The target is a bacterial protein containing a rubrerythrin diiron-binding domain. Its binding site was a largely helical surface, with polar residues lying between a hydrophobic patch and an exposed phenylalanine.

Target sequence: MTLTQKETGLLKDLKGQEQLCIEKYRKYAAEAKSDQLRNLFNNIASVEEKHLTWVTDMMNGKDVATTSEIHADNQNCTAFSYPDEDSRQKDAFFCRDLLATEKHASSLYDVSVFEFTSPTARKTLNRIQSDEQQHGEQLYAYMKANNMYS

Starting design, a 94-residue minibinder: GLSAEEYRAELAAILERVLEEGMTDAIARELSAIRKRMEADGFSREDILEVFRALRFEHREAARSSERAKEFFLMLNFVLNTDNDEFILFLVRQ

In silico complex, binder last:
């Protein structure tokens, strides 16, 4: 598949966004107080690494065969008993920052999908956007269970 | 049920409201309800996505130049990917 100069530029931006997402999720996982939240961040980072592979493959002119990776069940969060308010607020900051990051990533994919002529490329980018939006919902579910969004 | 063309017209009218008054809780609820109605009328996810894509293409200049239009189209993708209206309303506040 031959990419236009605009398509190549968009993929470079998306690659950078995926790399930033992975870095932030791994960093915040290492700092999170809650084991549930640490596991959530690491799981999302693993999905982002698959997205990075797909974007990189597209940059190399490959048609990506998206896997049958279906929505993770993102509804079952339990409240964590934080030892103090400072640790709860730190985990809350991680969730808010990552939610903003997911919203920004989704926006980049939303604009990018429109610019590609390949139906296969658009399908891949739509799938990544869908995953990013579900990561946002998973973060929201944790925040709601732990009273972090008011 | 409504046709794809009729749903696209309904969404276009809502876009006009967003351009005038911005995204609101009421509008976000309407968008979520329209997606659910399209599913109830037998539209597949791919059918709904094609309606959203056609609308975005028709209004592509607004989508690039207006923050309100950008928010509208981003919200369309959120309502396609979640049934959780509480989460959708939380996003309006962001």
């Amino acid at each position: 598949m031959t990419l236009t100069q605009k398509e190549t530029g968009l993929l470079k931006d998306l690659k950078g966004q995926e790399q930033l997402c992975i870095e932030k999720y791994r960093k915040y996982a290492a700092e999170a107080k809650s084991d549930q939240l640490r596991n959530l961040f690491n799981n999302i980072a693993s999905v982002e690494e698959k997205h990075l592979t797909w974007v990189t493959d597209m940059m190399n002119g490959k048609d990506v065969a998206t896997t049958s990776e279906i929505h993770a069940d993102n509804q079952n969060c339990t409240a964590f008993s934080y030892p103090d308010e400072d640790s709860r607020q730190k985990d809350a900051f991680f969730c808010r920052d990552l939610l903003a990051t997911e919203k920004h990533a989704s926006s980049l994919y939303d604009v990018s999908v429109f610019e590609f002529t390949s139906p296969t490329a658009r399908k891949t980018l739509n799938r990544i956007q869908s995953d990013e939006q579900q990561h946002g919902e998973q973060l929201y579910a944790y925040m709601k269970a732990n009273n972090m969004y008011s | 049920g409504l046709s794809a063309e009729e749903y696209r017209a309904e969404l276009a009218a809502i876009l006009e409201r967003v351009l005038e008054e911005g995204m609101t809780d009421a509008i976000a609820r309407e968008l979520s309800a329209i997606r659910k109605r399209m599913e109830a009328d037998g539209f597949s996810r791919e059918d709904i996505l094609e309606v959203f894509r056609a609308l975005r293409f028709e209004h592509r200049e607004a989508a690039r130049s207006s923050e309100r239009a950008k928010e509208f189209f981003l919200m369309l993708n959120f309502v396609l990917n979640t049934d959780n209206d509480e989460f959708i309303l939380f996003l309006v506040r962001q």

Nothing was measured in a lab: all structures were computed, and each effect was judged from a prediction model's assessment of the interface.

At the start, binder helix 6 laid F87 and F90 against the patch around target L99 and Y140. Helix 5 crossed the polar middle, while binder R56 and R64 formed salt bridges with target D110 and E115. Each variant was made from the best design so far.

## Variant 1: F73K

F73K, in helix 5, left the predicted chance of binding about the same and was not kept. Phenylalanine and lysine both only grazed target D110, so the added positive charge produced no salt bridge. Nearby, binder N77 switched its hydrogen bond from target D110 to Q129.

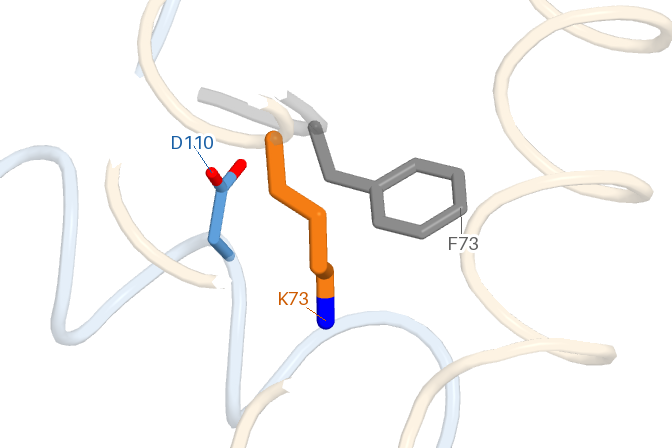
F73K beside target D110, with the old side chain gray, the new one orange and the target blue. In every panel, a dashed line is a polar contact in that particular model; some don't hold up in repeat predictions, and the text doesn't count them.

## Variant 2: F90Y/Q94N

With F90Y/Q94N, the model found binding more likely, and this became the best design so far. In helix 6, the tyrosine preserved the ring's packing against target L99 and Y140 and exchanged Y149 for M143. The binder's terminal residue, 94, remained marginal to the interface, while its N81 gained packing against target Q133. The contacts suggested a larger role for the tyrosine, but neither change was tested alone.

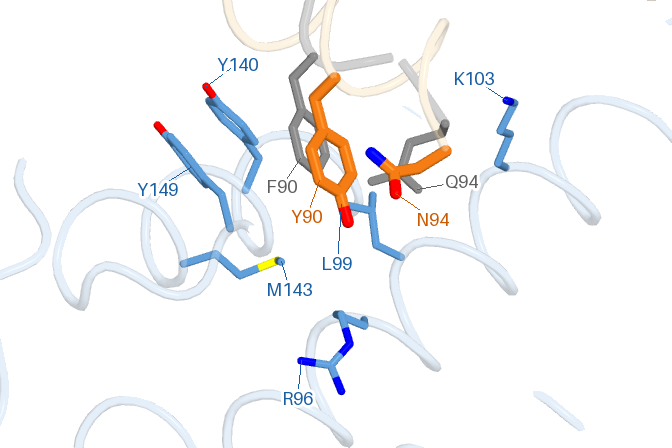
F90Y/Q94N with target R96, L99, K103, Y140, M143 and Y149.

## Variant 3: Y90E

Y90E made the design far less likely to bind, by the model, so tyrosine stayed. Glutamate still touched target Y140 but lost L99 and M143. A smaller, charged side chain was probably a poor cover for this hydrophobic patch, which had accommodated both aromatic rings.

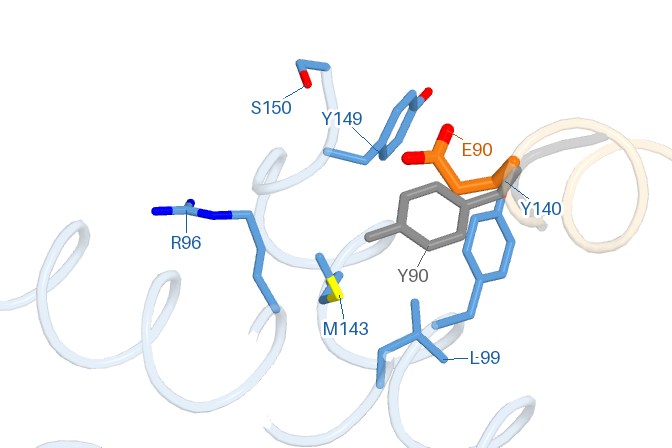
Y90E among target residues including L99, Y140, M143 and Y149.

## Variant 4: N77L

The helix 5 change N77L lowered the modelled likelihood of binding and was dropped. Asparagine had hydrogen-bonded to target Q129, whereas leucine could only rest against D110, F114 and Q129. Binder R64 also lost its salt bridge, and N81 its hydrogen bond to target S130. New contacts from binder F52 and R53 to target F114 apparently did not make up for these polar losses.

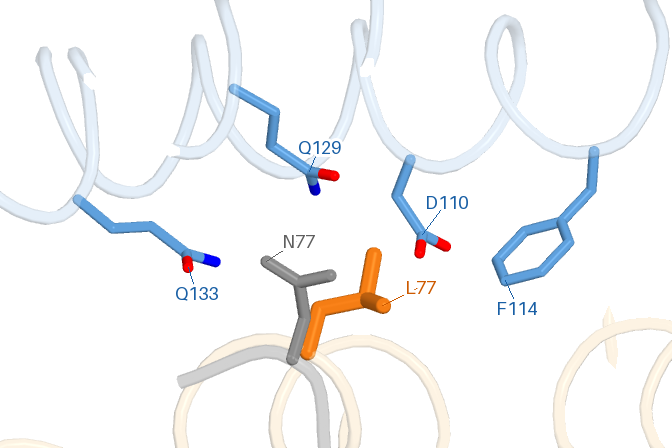
N77L with target D110, F114, Q129 and Q133.

## Variant 5: R60Q

R60Q, in helix 4, was about as likely to bind as the best design so far, by the model, and was not carried forward. Arginine had no consistent partner, and glutamine settled against target F114, as did binder F57. This extra packing, accompanied by the loss of binder N81's packing against target Q133, brought no net benefit.

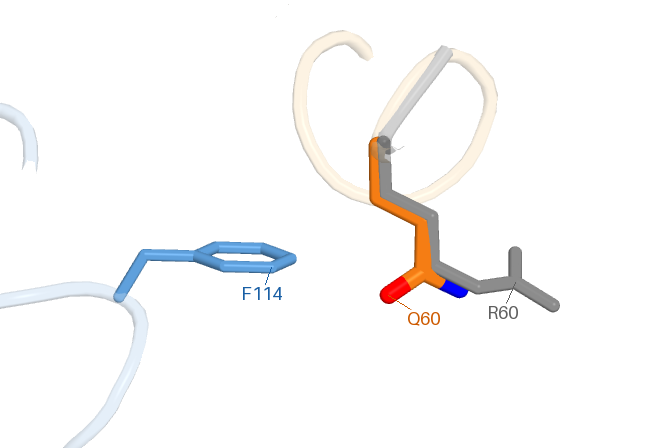
R60Q beside target F114.

## Variant 6: L91F

Binding was predicted to be less likely after L91F, in helix 6, and leucine was retained. The backbone hydrogen bond to target K103 survived. The new ring also leaned on that lysine, while binder L74 lost contact with it, so the added bulk may have displaced a more useful interaction.

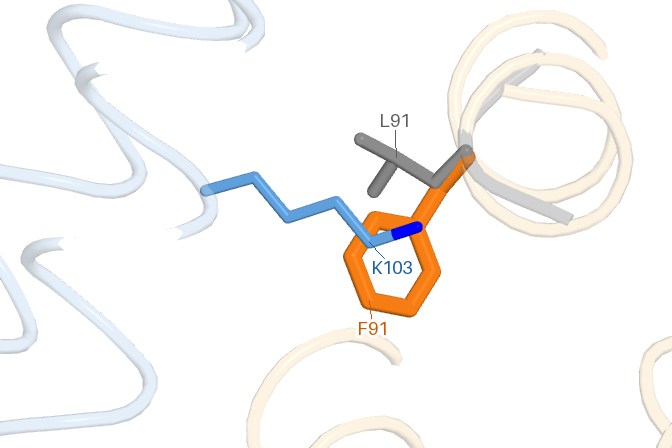
L91F beside target K103.

## Variant 7: R53E

Reversing a helix 3 charge with R53E made no real difference to the predicted likelihood of binding, and the change was left out. Arginine had sat near the similarly charged target R122. Glutamate removed that pairing but merely brushed target N126, suggesting that the repulsion had cost little.

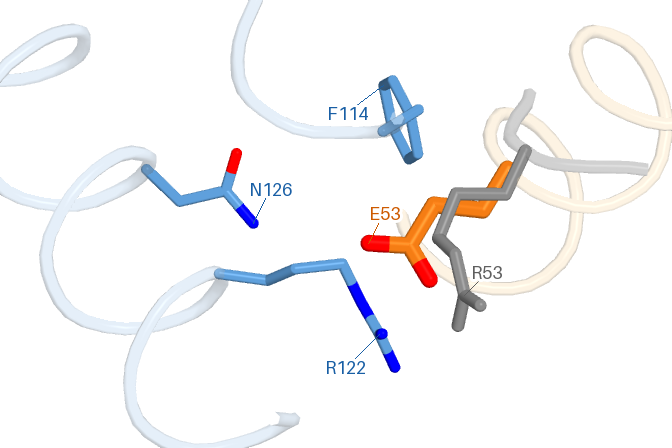
R53E with target F114, R122 and N126.

## Variant 8: R64Y/F87V

R64Y/F87V was far less likely to bind, according to the model, and was discarded. Binder R64 had formed a salt bridge with target E115, and F87 had covered target L99, G136, E137 and Y140. The variant could not be placed reliably on the target, so its contacts were unknown. Losing the charge, the broad ring or both could have been responsible.

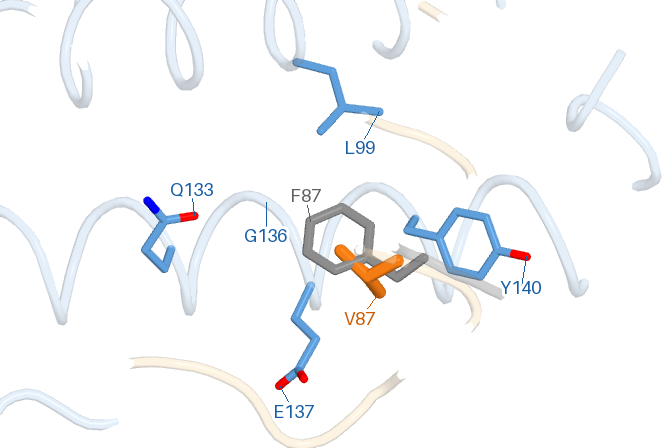
F87V with target L99, Q133, G136, E137 and Y140.

## Variant 9: F57R/L74F

The modelled chance of binding fell steeply with F57R/L74F, and neither change was kept. Position 57, in helix 3, only skimmed target F114 before and after. In helix 5, leucine had fitted against target K103, S106 and S107, and phenylalanine lost S107. The rigid ring may have suited that spot poorly, but this small difference did not explain so large a fall, and the changes were not separated.

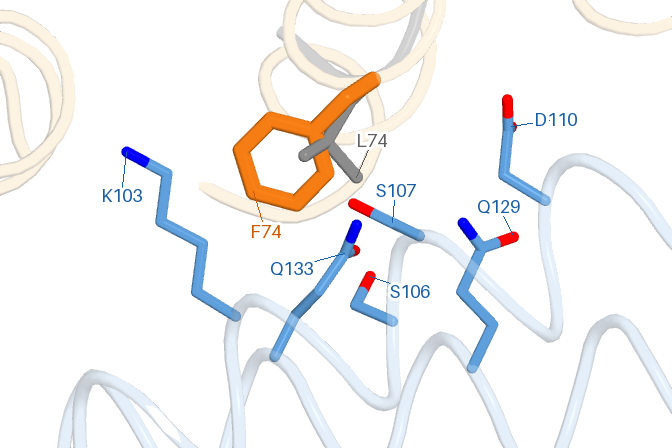
L74F among target residues including K103, S106 and S107.

## Variant 10: N81I/L91F

N81I/L91F left the design far less likely to bind in the prediction and was set aside. In helix 5, asparagine had hydrogen-bonded to target S130 and Q133, but isoleucine retained only packing against S130. Binder F91 again leaned on target K103. Because L91F alone had done less harm, losing the two hydrogen bonds probably added to the damage.

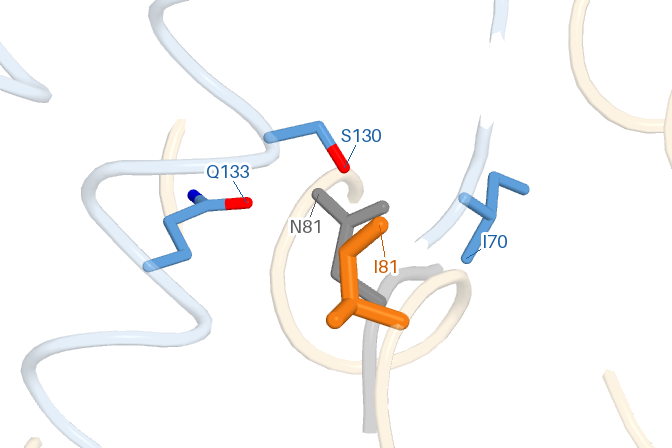
N81I with target I70, S130 and Q133.

## Variant 11: F73A

By the model, F73A made binding less likely, so phenylalanine remained. Neither side chain had more than a glancing contact with target D110, but the neighbouring binder L74 lost its packing against target S107. Since lysine had been tolerated here, a long side chain may have helped support the local structure in a way alanine could not.

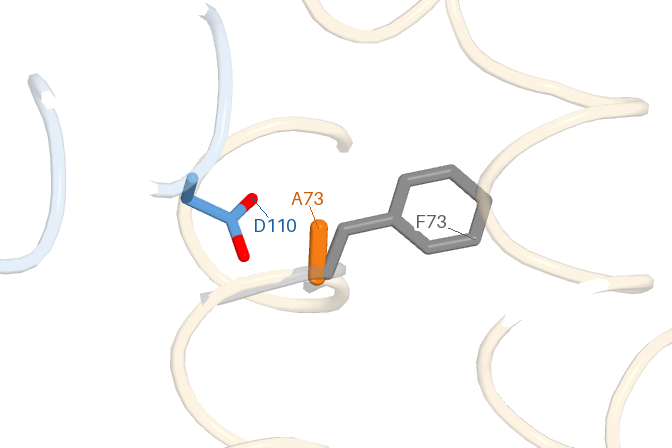
F73A beside target D110.

## Variant 12: N77R

N77R raised the predicted likelihood of binding and became the best design so far. Where asparagine had hydrogen-bonded only to target Q129, arginine reached N126, Q129 and S130. Binder R45 also gained a hydrogen bond to target S130. Arginine's length and multiple donors probably suited this polar stretch, consistent with the setback when leucine offered no such bonds.

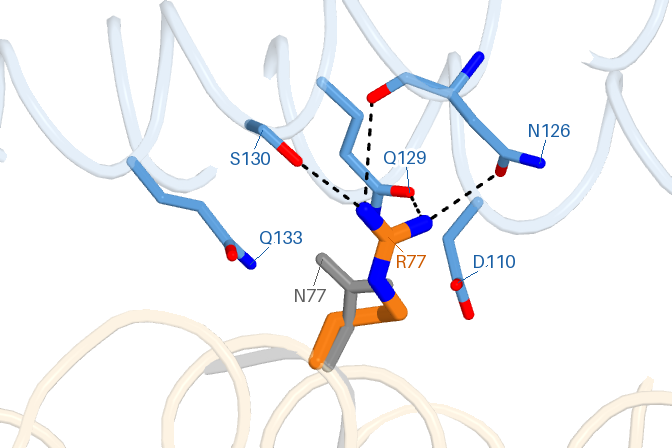
N77R with target D110, N126, Q129, S130 and Q133.

## Variant 13: R53N

With R53N, the model rated binding about equally likely, and the best design so far stood. Asparagine packed against target F114, which arginine had scarcely reached, and binder R56 added a hydrogen bond to the backbone of target D110. These gains were apparently too small to matter alone.

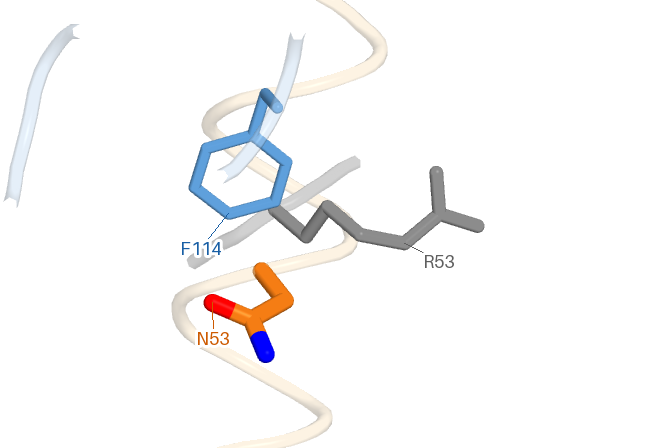
R53N beside target F114.

## Variant 14: F57E

F57E left the computed chance of binding essentially unchanged and was not adopted at this point. Phenylalanine now lay against target F114, and glutamate found no lasting contact in its place. The contact between the two rings therefore seemed dispensable.

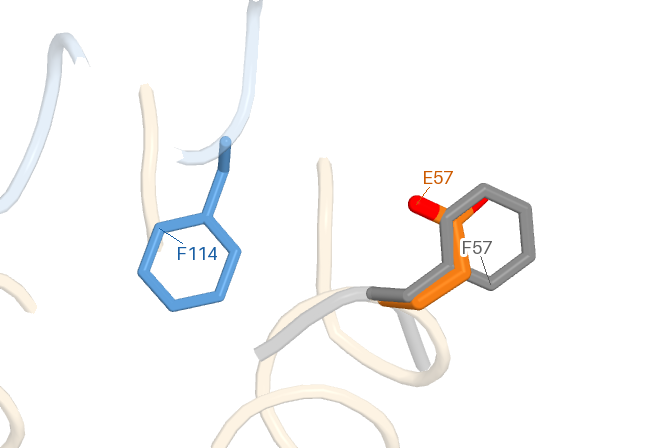
F57E beside target F114.

## Variant 15: R53N/F57E

Combined as R53N/F57E, the two changes made binding more likely in the model, and both were carried forward. Binder N53 rested against target F114, and E57 now formed a salt bridge with target R122. Binder R60 also gained a hydrogen bond to the F114 backbone, and binder K70 met target V111. One plausible reading was that R53, a helical turn away, had competed for the glutamate or kept R122 at a distance, so the bridge formed only once it was gone.

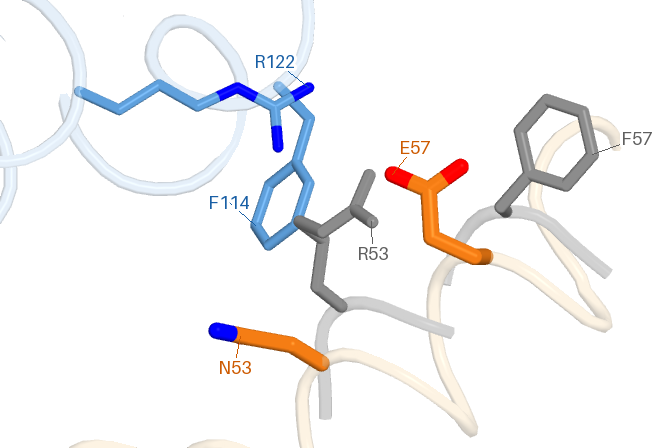
R53N/F57E with target F114 and R122.

## Variant 16: N53D/T82S

N53D/T82S was predicted to be about as likely to bind as the best design so far and was not kept. Aspartate gave up the contact with target F114, while serine, in the loop after helix 5, preserved threonine's hydrogen bond to target E137. This suggested that a hydroxyl sufficed at position 82 and that packing from position 53 was not essential.

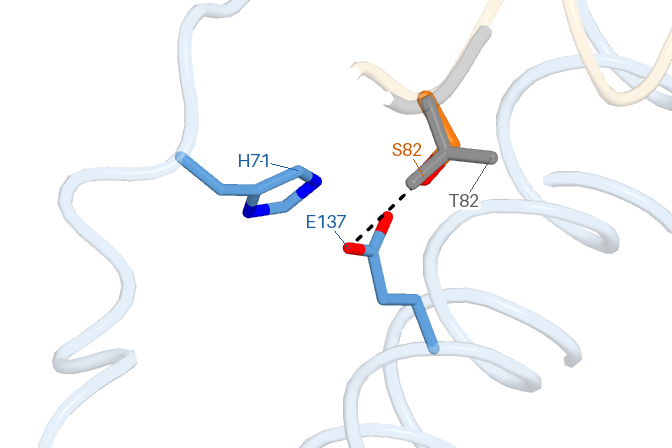
T82S with target H71 and E137.

## The final design and what the target favored

The best design overall was variant 15, carrying R53N/F57E/N77R/F90Y/Q94N. By the model, it was far more likely to bind than the start, and its interface was predicted with confidence.

Final sequence: GLSAEEYRAELAAILERVLEEGMTDAIARELSAIRKRMEADGFSREDILEVFNALREEHREAARSSERAKEFFLMLRFVLNTDNDEFILYLVRN

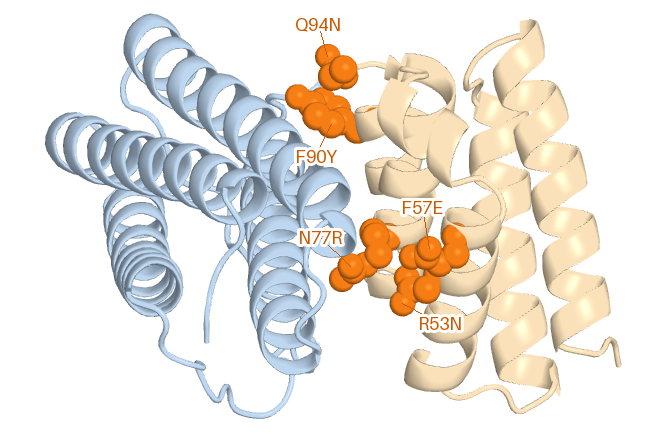
The final complex, with the target pale blue, the binder pale orange and the side chains that differ from the start as orange spheres.

At the hydrophobic patch around target L99 and Y140, the predictions favored aromatic rings at binder positions 87 and 90, although position 87 was never changed alone. Across the polar middle, they favored hydrogen-bonding side chains: arginine at 77 for target N126, Q129 and S130, asparagine at 81 for target Q133, and a hydroxyl at 82 for target E137. The best design also kept leucines at 74 and 91 beside target K103, and a long side chain at 73.

Complementary charges completed the modelled interface, with binder R56, E57, R64 and E86 paired to target D110, R122, E115 and K144, respectively. Glutamate at 57 helped only when binder R53 was replaced as well.

The predictions argued against glutamate at binder position 90, leucine at 77, phenylalanine at 91 and alanine at 73, and strongly against the pairs R64Y/F87V, F57R/L74F and N81I/L91F. Extra packing around target F114 was not enough by itself, and trading hydrogen bonds in the polar middle for hydrophobic contact was disfavored in both variants that did so.